# Mutating a minibinder against a Leptospira YdhG-like protein

Target, a YdhG-like domain-containing protein from Leptospira (possibly a single domain of it): MKNFESFFTKLKEDEKEIVSILREFVIETVPNVTEKISYNVPYYFLNSRICFIWPSSFPHGPKLGVEFGFCQGHLLSDPRQILRAGERKIVRSISYHSKNEIDLRTLRNFLLEAVILDDQIKPAFKRKR

Starting design, a 63-residue minibinder: MELSRDELEDLAEEYFDLIQEKYENSPKFKEKQDLFYEAVFEFDAGKISQEEYIKRLEKILNN

Folding the sequences together gives this model.
């Protein structure tokens, strides 16, 4: 699976709307972001991977709904404890069952902080070519 | 020896597949996948060197 269109066609119908909202939100909030399918799901890159969308219709995903995750989520300010870690050290995420659960204002705050943190990292690659 | 971005992405995809093949029916599979994603994300963010990244991937698969 190599592109978003192929990924999207495999979604359950109830997940398509949630994924579409989340994808549009990321691209509009971070217009210079690069989208790539890695490990079967879409990831969003600037200097590093910043976030992903993982629907339940994919293997090893959440049991229900669509997960929106932050790859360095442990660094995000979350005093209300909105983000879930599970057993993961660095990844934090929110799962959505319906479009009505998506609080884009709150998600925007997390995403913009993640972008600021990403801007501060040193690139993993320093070699030409 | 330093690898290019594309070579490291290909390597990570290969380890992803190998870990699944070896561990998908093991009670350790969830742990192995979590460690895999952690290594990928930390390397991508510049938190660990290429050498440490490769060592982690090898350890996840072989231990």

The target site combines strand residues, including K36, Y43 and W54, with loop residues such as Y39, R49, H60, I90, V91 and F125. The binder meets it with two helices. From helix 1, E9 pairs with target K36, while E13 and F16 rest on target Y39. From helix 2, Y37 lies against target Y39 and W54, F41 sits among target Y43, R49, C71, I90 and V91, and D44 pairs with target R49.

All structures and outcomes here are computed: plausible predictions, but not verified by measurement. Each step mutates the best design so far, called the reference, and is compared with it.

## Step 1: D34N

The model estimates that D34N boosts binding. On helix 2, D34 only grazes target R88, while N34 grazes both E87 and R88. Removing a negative charge near E87 may help, though such faint contacts are thin evidence. This variant becomes the reference.

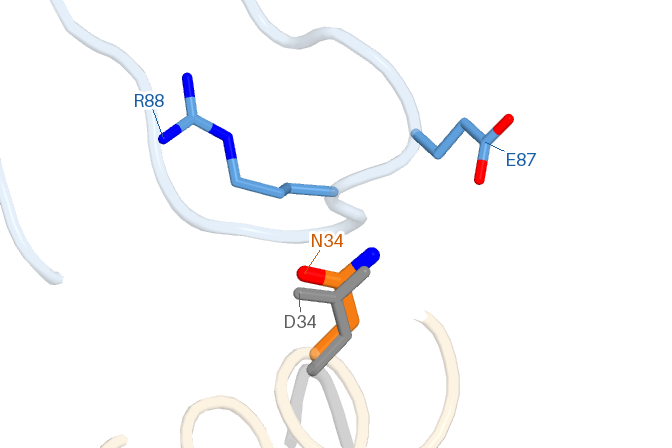
D34N beside target E87 and R88, with the old side chain in gray, the new one in orange and target residues in blue. In every panel, a dashed line is a polar contact in that particular model; a bond that most other predictions lack is treated as absent in the text.

## Step 2: Q33L

With Q33L, the binder is predicted to grip the target about as well as before. Glutamine and leucine both lie against target H60 from helix 2, so the amide seems dispensable. The reference keeps Q33.

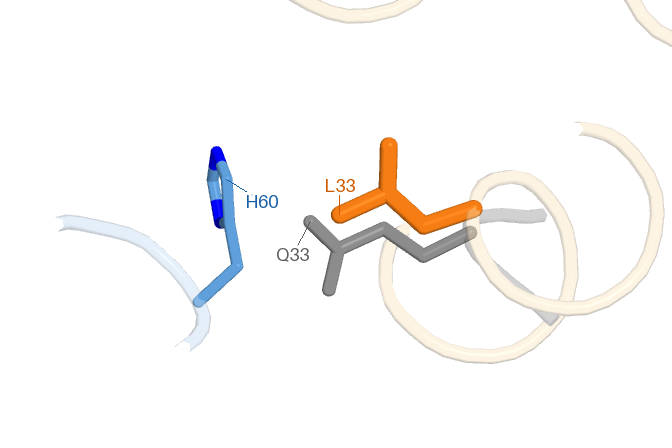
Q33L with target H60.

## Step 3: E13M

With E13M in place, binding is expected to fall below the reference. E13 rests on target Y39, and methionine extends that contact to S38, Y43 and R49. Elsewhere, binder E9 loses its salt bridge to target K36, and binder E38 leaves target K89. The wider hydrophobic contact apparently fails to offset these losses and the missing carboxylate. E13 stays.

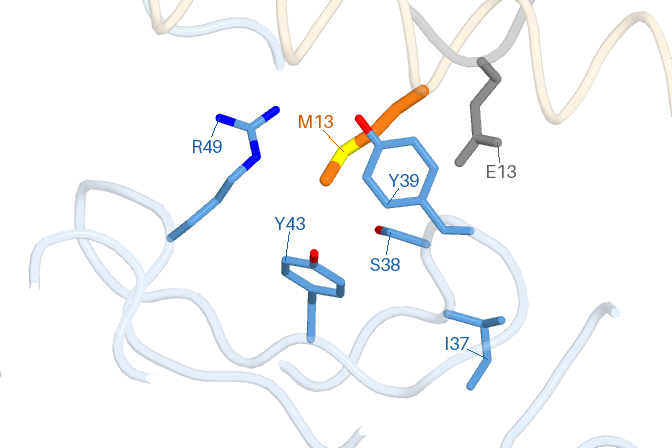
E13M with target I37, S38, Y39, Y43 and R49.

## Step 4: E9D

E9D leaves predicted binding where it is. The shorter acid on helix 1 keeps the salt bridge to target K36 and adds one to target R49, to no net benefit. Either length seems to suit these basic neighbors. The reference is unchanged.

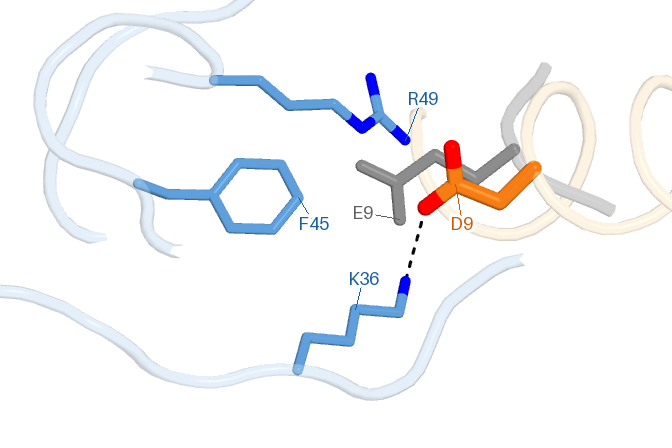
E9D with target K36, F45 and R49.

## Step 5: F16V

The model estimates that F16V does not appreciably change binding. Valine still touches target Y39, although binder F29 loses contact with target H60. An aromatic ring appears optional at this helix 1 position. F16 is retained.

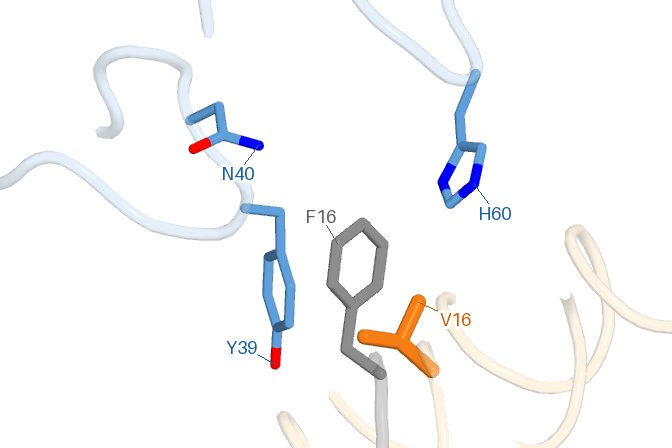
F16V with target Y39, N40 and H60.

## Step 6: E13V

With E13V, the modelled grip is far worse. Glutamate lies against target Y39, but the valine variant cannot be placed reliably, leaving no new contacts to interpret. Valine lacks both the reach and the charge of glutamate, and its branching is less comfortable in a helix; any of these could contribute. The mutation is dropped.

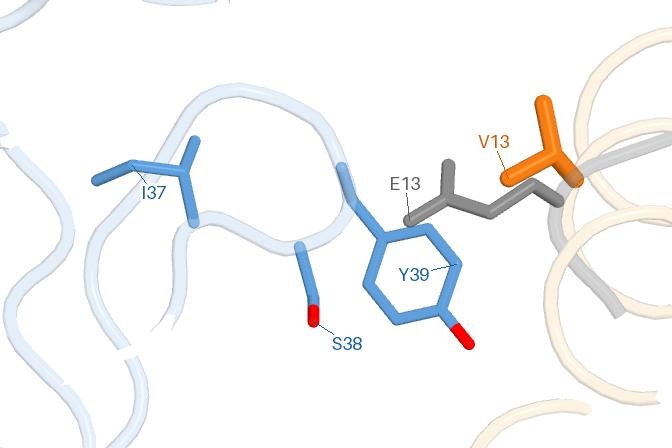
E13V with target I37, S38 and Y39.

## Step 7: E13D

For the E13D variant, binding is expected to decrease. Aspartate keeps the charge but only brushes target Y39, and a new hydrogen bond from binder E38 to the backbone of target K89 does not compensate. Taken with methionine and valine, this suggests that position 13 needs length and an acidic tip together. E13 remains.

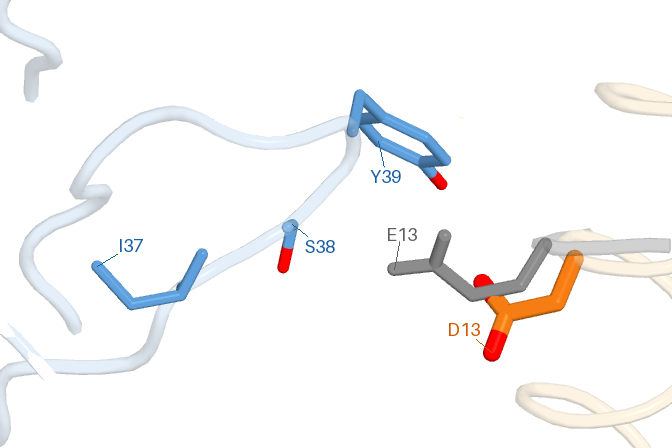
E13D with target I37, S38 and Y39.

## Step 8: F41D

F41D pushes predicted binding downward. F41 packs among target Y43, R49, C71, I90 and V91, with a backbone hydrogen bond to Q72. Aspartate barely reaches I90 and V91, and the binder shifts.

Binder D6, E13 and N34 find new polar partners in target R127, K2 and H60, respectively, while binder F29, E38 and D44 lose their packing against target H60, K89 and S48. A small, charged group is probably a poor filler for this largely nonpolar pocket. The reference keeps F41.

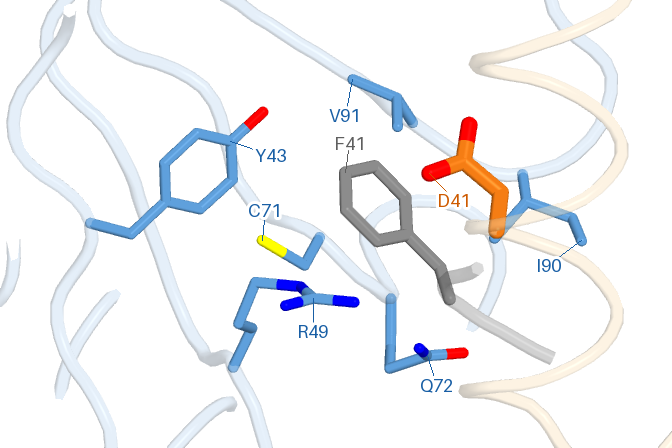
F41D with target Y43, R49, C71, Q72, I90 and V91.

## Step 9: S49K

The model estimates no real change in binding from S49K. This binder loop position makes no lasting contact with the target as serine or lysine, which fits the neutral result. The mutation is not carried forward.

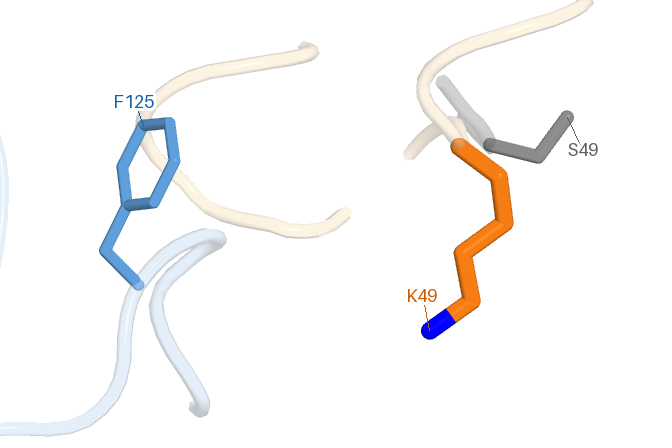
Binder S49K with target F125.

## Step 10: E9N

With E9N, the binder is predicted to hold the target less well. The salt bridge to target K36 gives way to glancing contacts with K36 and R49. Aspartate is nearly the same size and is tolerated, so the missing negative charge is the likely cause. E9 stays.

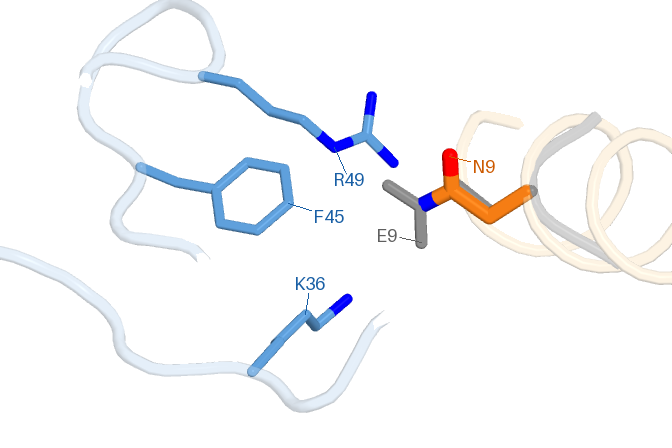
E9N with target K36, F45 and R49.

## Step 11: Y37E and D44A

With Y37E and D44A together, binding is expected to drop sharply, and the model finds no trustworthy placement for the binder. Y37E puts a charge where a ring meets target Y39 and W54. D44A removes a side chain that touches target S48 and holds R49 by a salt bridge and a hydrogen bond to its backbone. Either could be damaging, and their effects cannot be separated. Neither is kept.

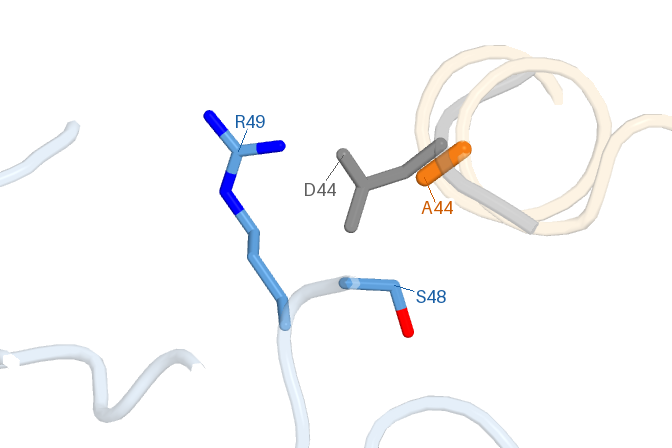
D44A with target S48 and R49, the variant overlaid on the earlier design's pose.

## Step 12: E42A

E42A moves predicted binding down. On helix 2, E42 lightly touches target Q72 and I90, and alanine retains only the touch on I90. So small a contact change does not readily explain the result. The reference keeps E42.

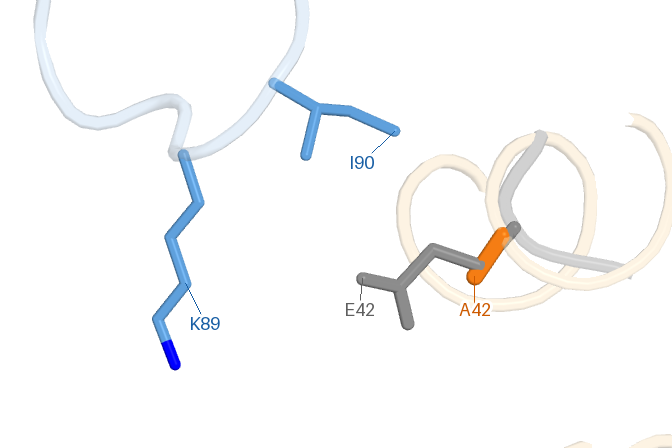
E42A with target K89 and I90.

## Step 13: F29E and K30P

The model estimates that F29E with K30P leaves binding about the same. E29 preserves the packing on target H60 and adds a hydrogen bond to it, while P30 gives up the faint contact of K30 with target E87. Binder E38 gains a hydrogen bond to the backbone of target K89. Proline can strain a helix, so a gain and a cost may be cancelling. The reference stands.

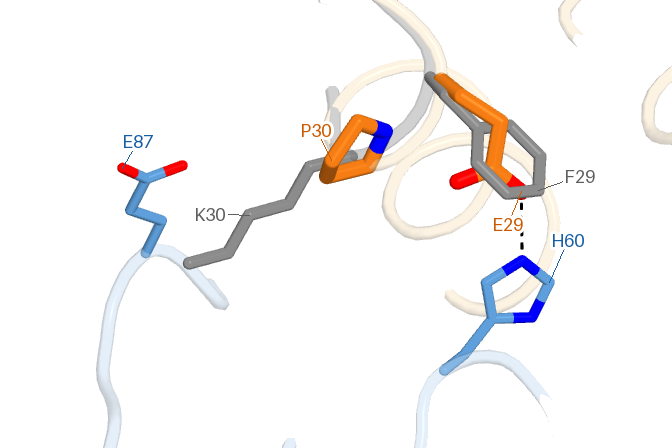
F29E and K30P with target H60 and E87.

## Step 14: R5D

With R5D, the predicted grip is about the same. In the reference, R5 on helix 1 has no consistent partner, whereas D5 touches target K128 and hydrogen-bonds to the backbone of target R129. Binder E9 trades its salt bridge with target K36 for a hydrogen bond to target S38. These exchanges seem to balance, and R5 stays.

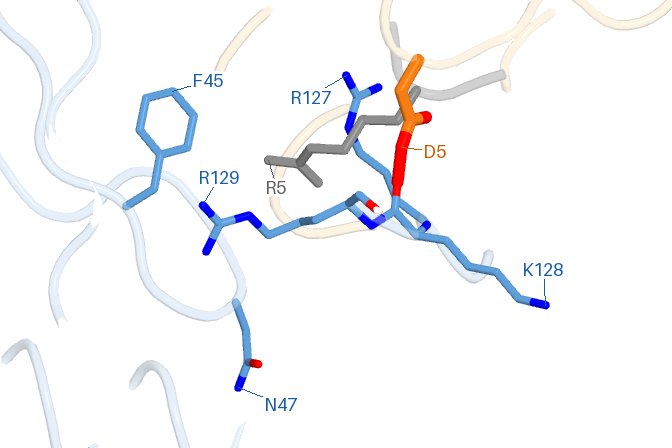
R5D with target F45, N47, R127, K128 and R129.

## Step 15: D44E

Once D44E is introduced, binding is expected to rise far above the reference. D44 touches target S48 and engages both the charge and the backbone of R49. E44 keeps the salt bridge, packs against R49 itself, and forms a backbone-to-backbone hydrogen bond with target A124.

Binder E38 also gains a hydrogen bond to the backbone of target K89, while binder E9 and E13 lose their contacts with target K36 and Y39. The extra methylene may let helix 2 settle better while preserving the charge pair. This variant becomes the reference.

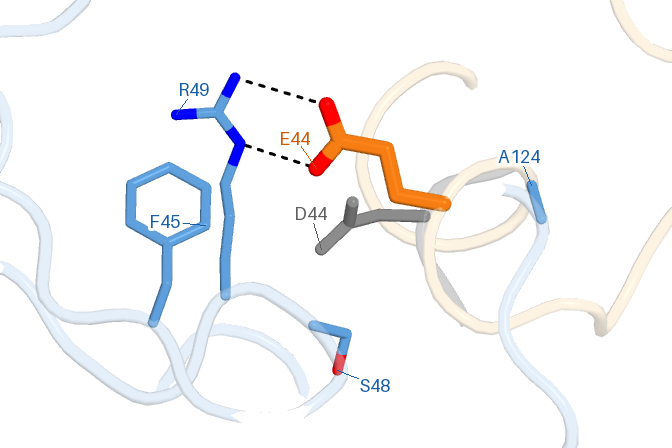
D44E with target F45, S48, R49 and A124.

## Step 16: Q33V and F41L

Together, Q33V and F41L lower predicted binding. V33 only skims target H60. L41 keeps target R49, C71, I90 and the backbone hydrogen bond to Q72, but loses Y43 and V91.

Binder E9 and E13 recover their contacts and binder F16 reaches target H60, while binder E38 loses its hydrogen bond to target K89. An underfilled pocket at 41 would agree with F41D, but V33 may share the responsibility. Both are discarded.

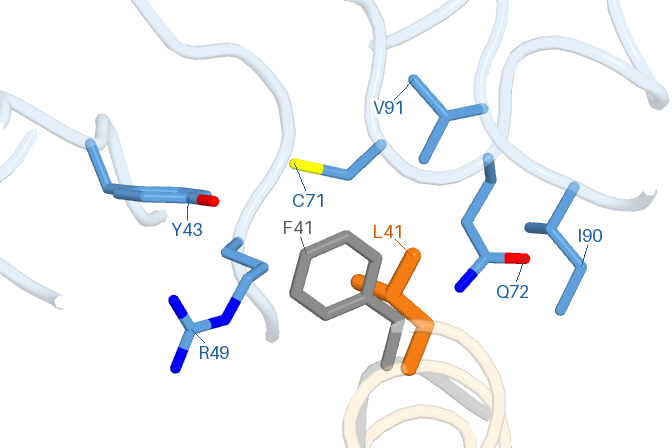
F41L with target Y43, R49, C71, Q72, I90 and V91.

## Step 17: L8F and Y37L

The model estimates that L8F with Y37L strengthens binding. F8 offers target F125 an aromatic partner in place of leucine, and L37 keeps the packing on target Y39 and W54 with a smaller side chain.

Binder E9 gains salt bridges to target K36 and R49, although binder R5 comes close to the like-charged R49 and binder F41 loses target I90. Better hydrophobic fit may explain the gain, but neither mutation can be credited alone. Both enter the reference.

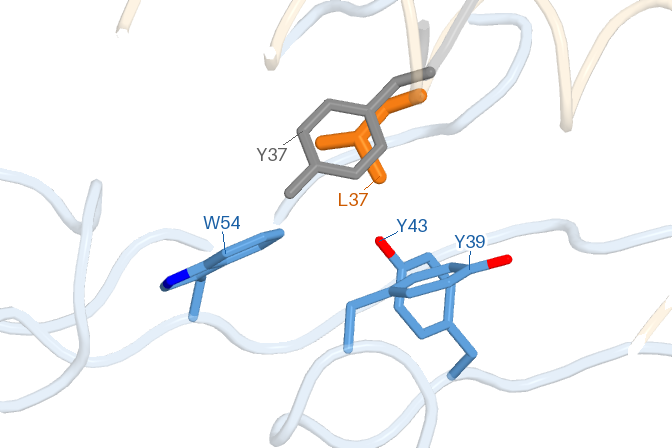
Y37L with target Y39, Y43 and W54.

## The final design

The best design carries L8F, D34N, Y37L and D44E. It is predicted to bind far better than the starting design, with a confidently modelled interface.

Final sequence: MELSRDEFEDLAEEYFDLIQEKYENSPKFKEKQNLFLEAVFEFEAGKISQEEYIKRLEKILNN

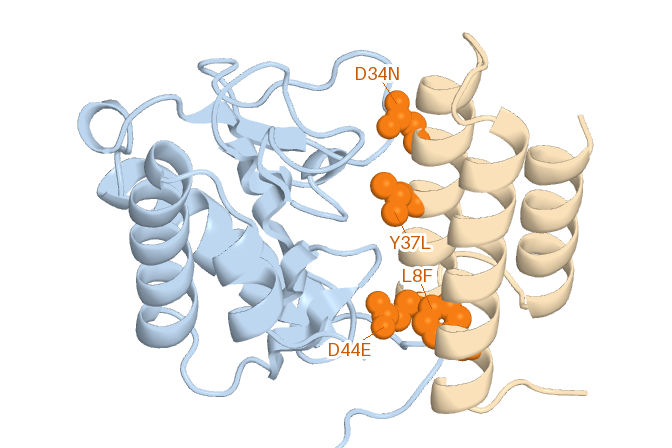
The final complex, with the target in pale blue, the binder in pale orange and side chains that differ from the start as orange spheres.

## What this target wants

On helix 2, the predictions favor phenylalanine at 41, in the pocket around target Y43, C71 and V91, and glutamate over aspartate at 44, against target R49. They also favor asparagine over aspartate at 34 and glutamate over alanine at 42. Hydrophobic packing from 37 onto target Y39 and W54, and from 8 onto target F125, looks useful, though L37 and F8 are supported only as a pair. In the final model, binder E38 adds hydrogen bonds to the target backbone from K89 to V91.

On helix 1, the predictions favor an acid of either length at 9, near target K36 and R49, and specifically glutamate at 13, beside target Y39. Binder positions 5, 16, 33 and 49 each accept a substitution with little predicted effect.

The predictions argue against neutralizing 9, shortening 13 or making it hydrophobic, putting a small acid at 41, and combining a charge at 37 with loss of the acid at 44.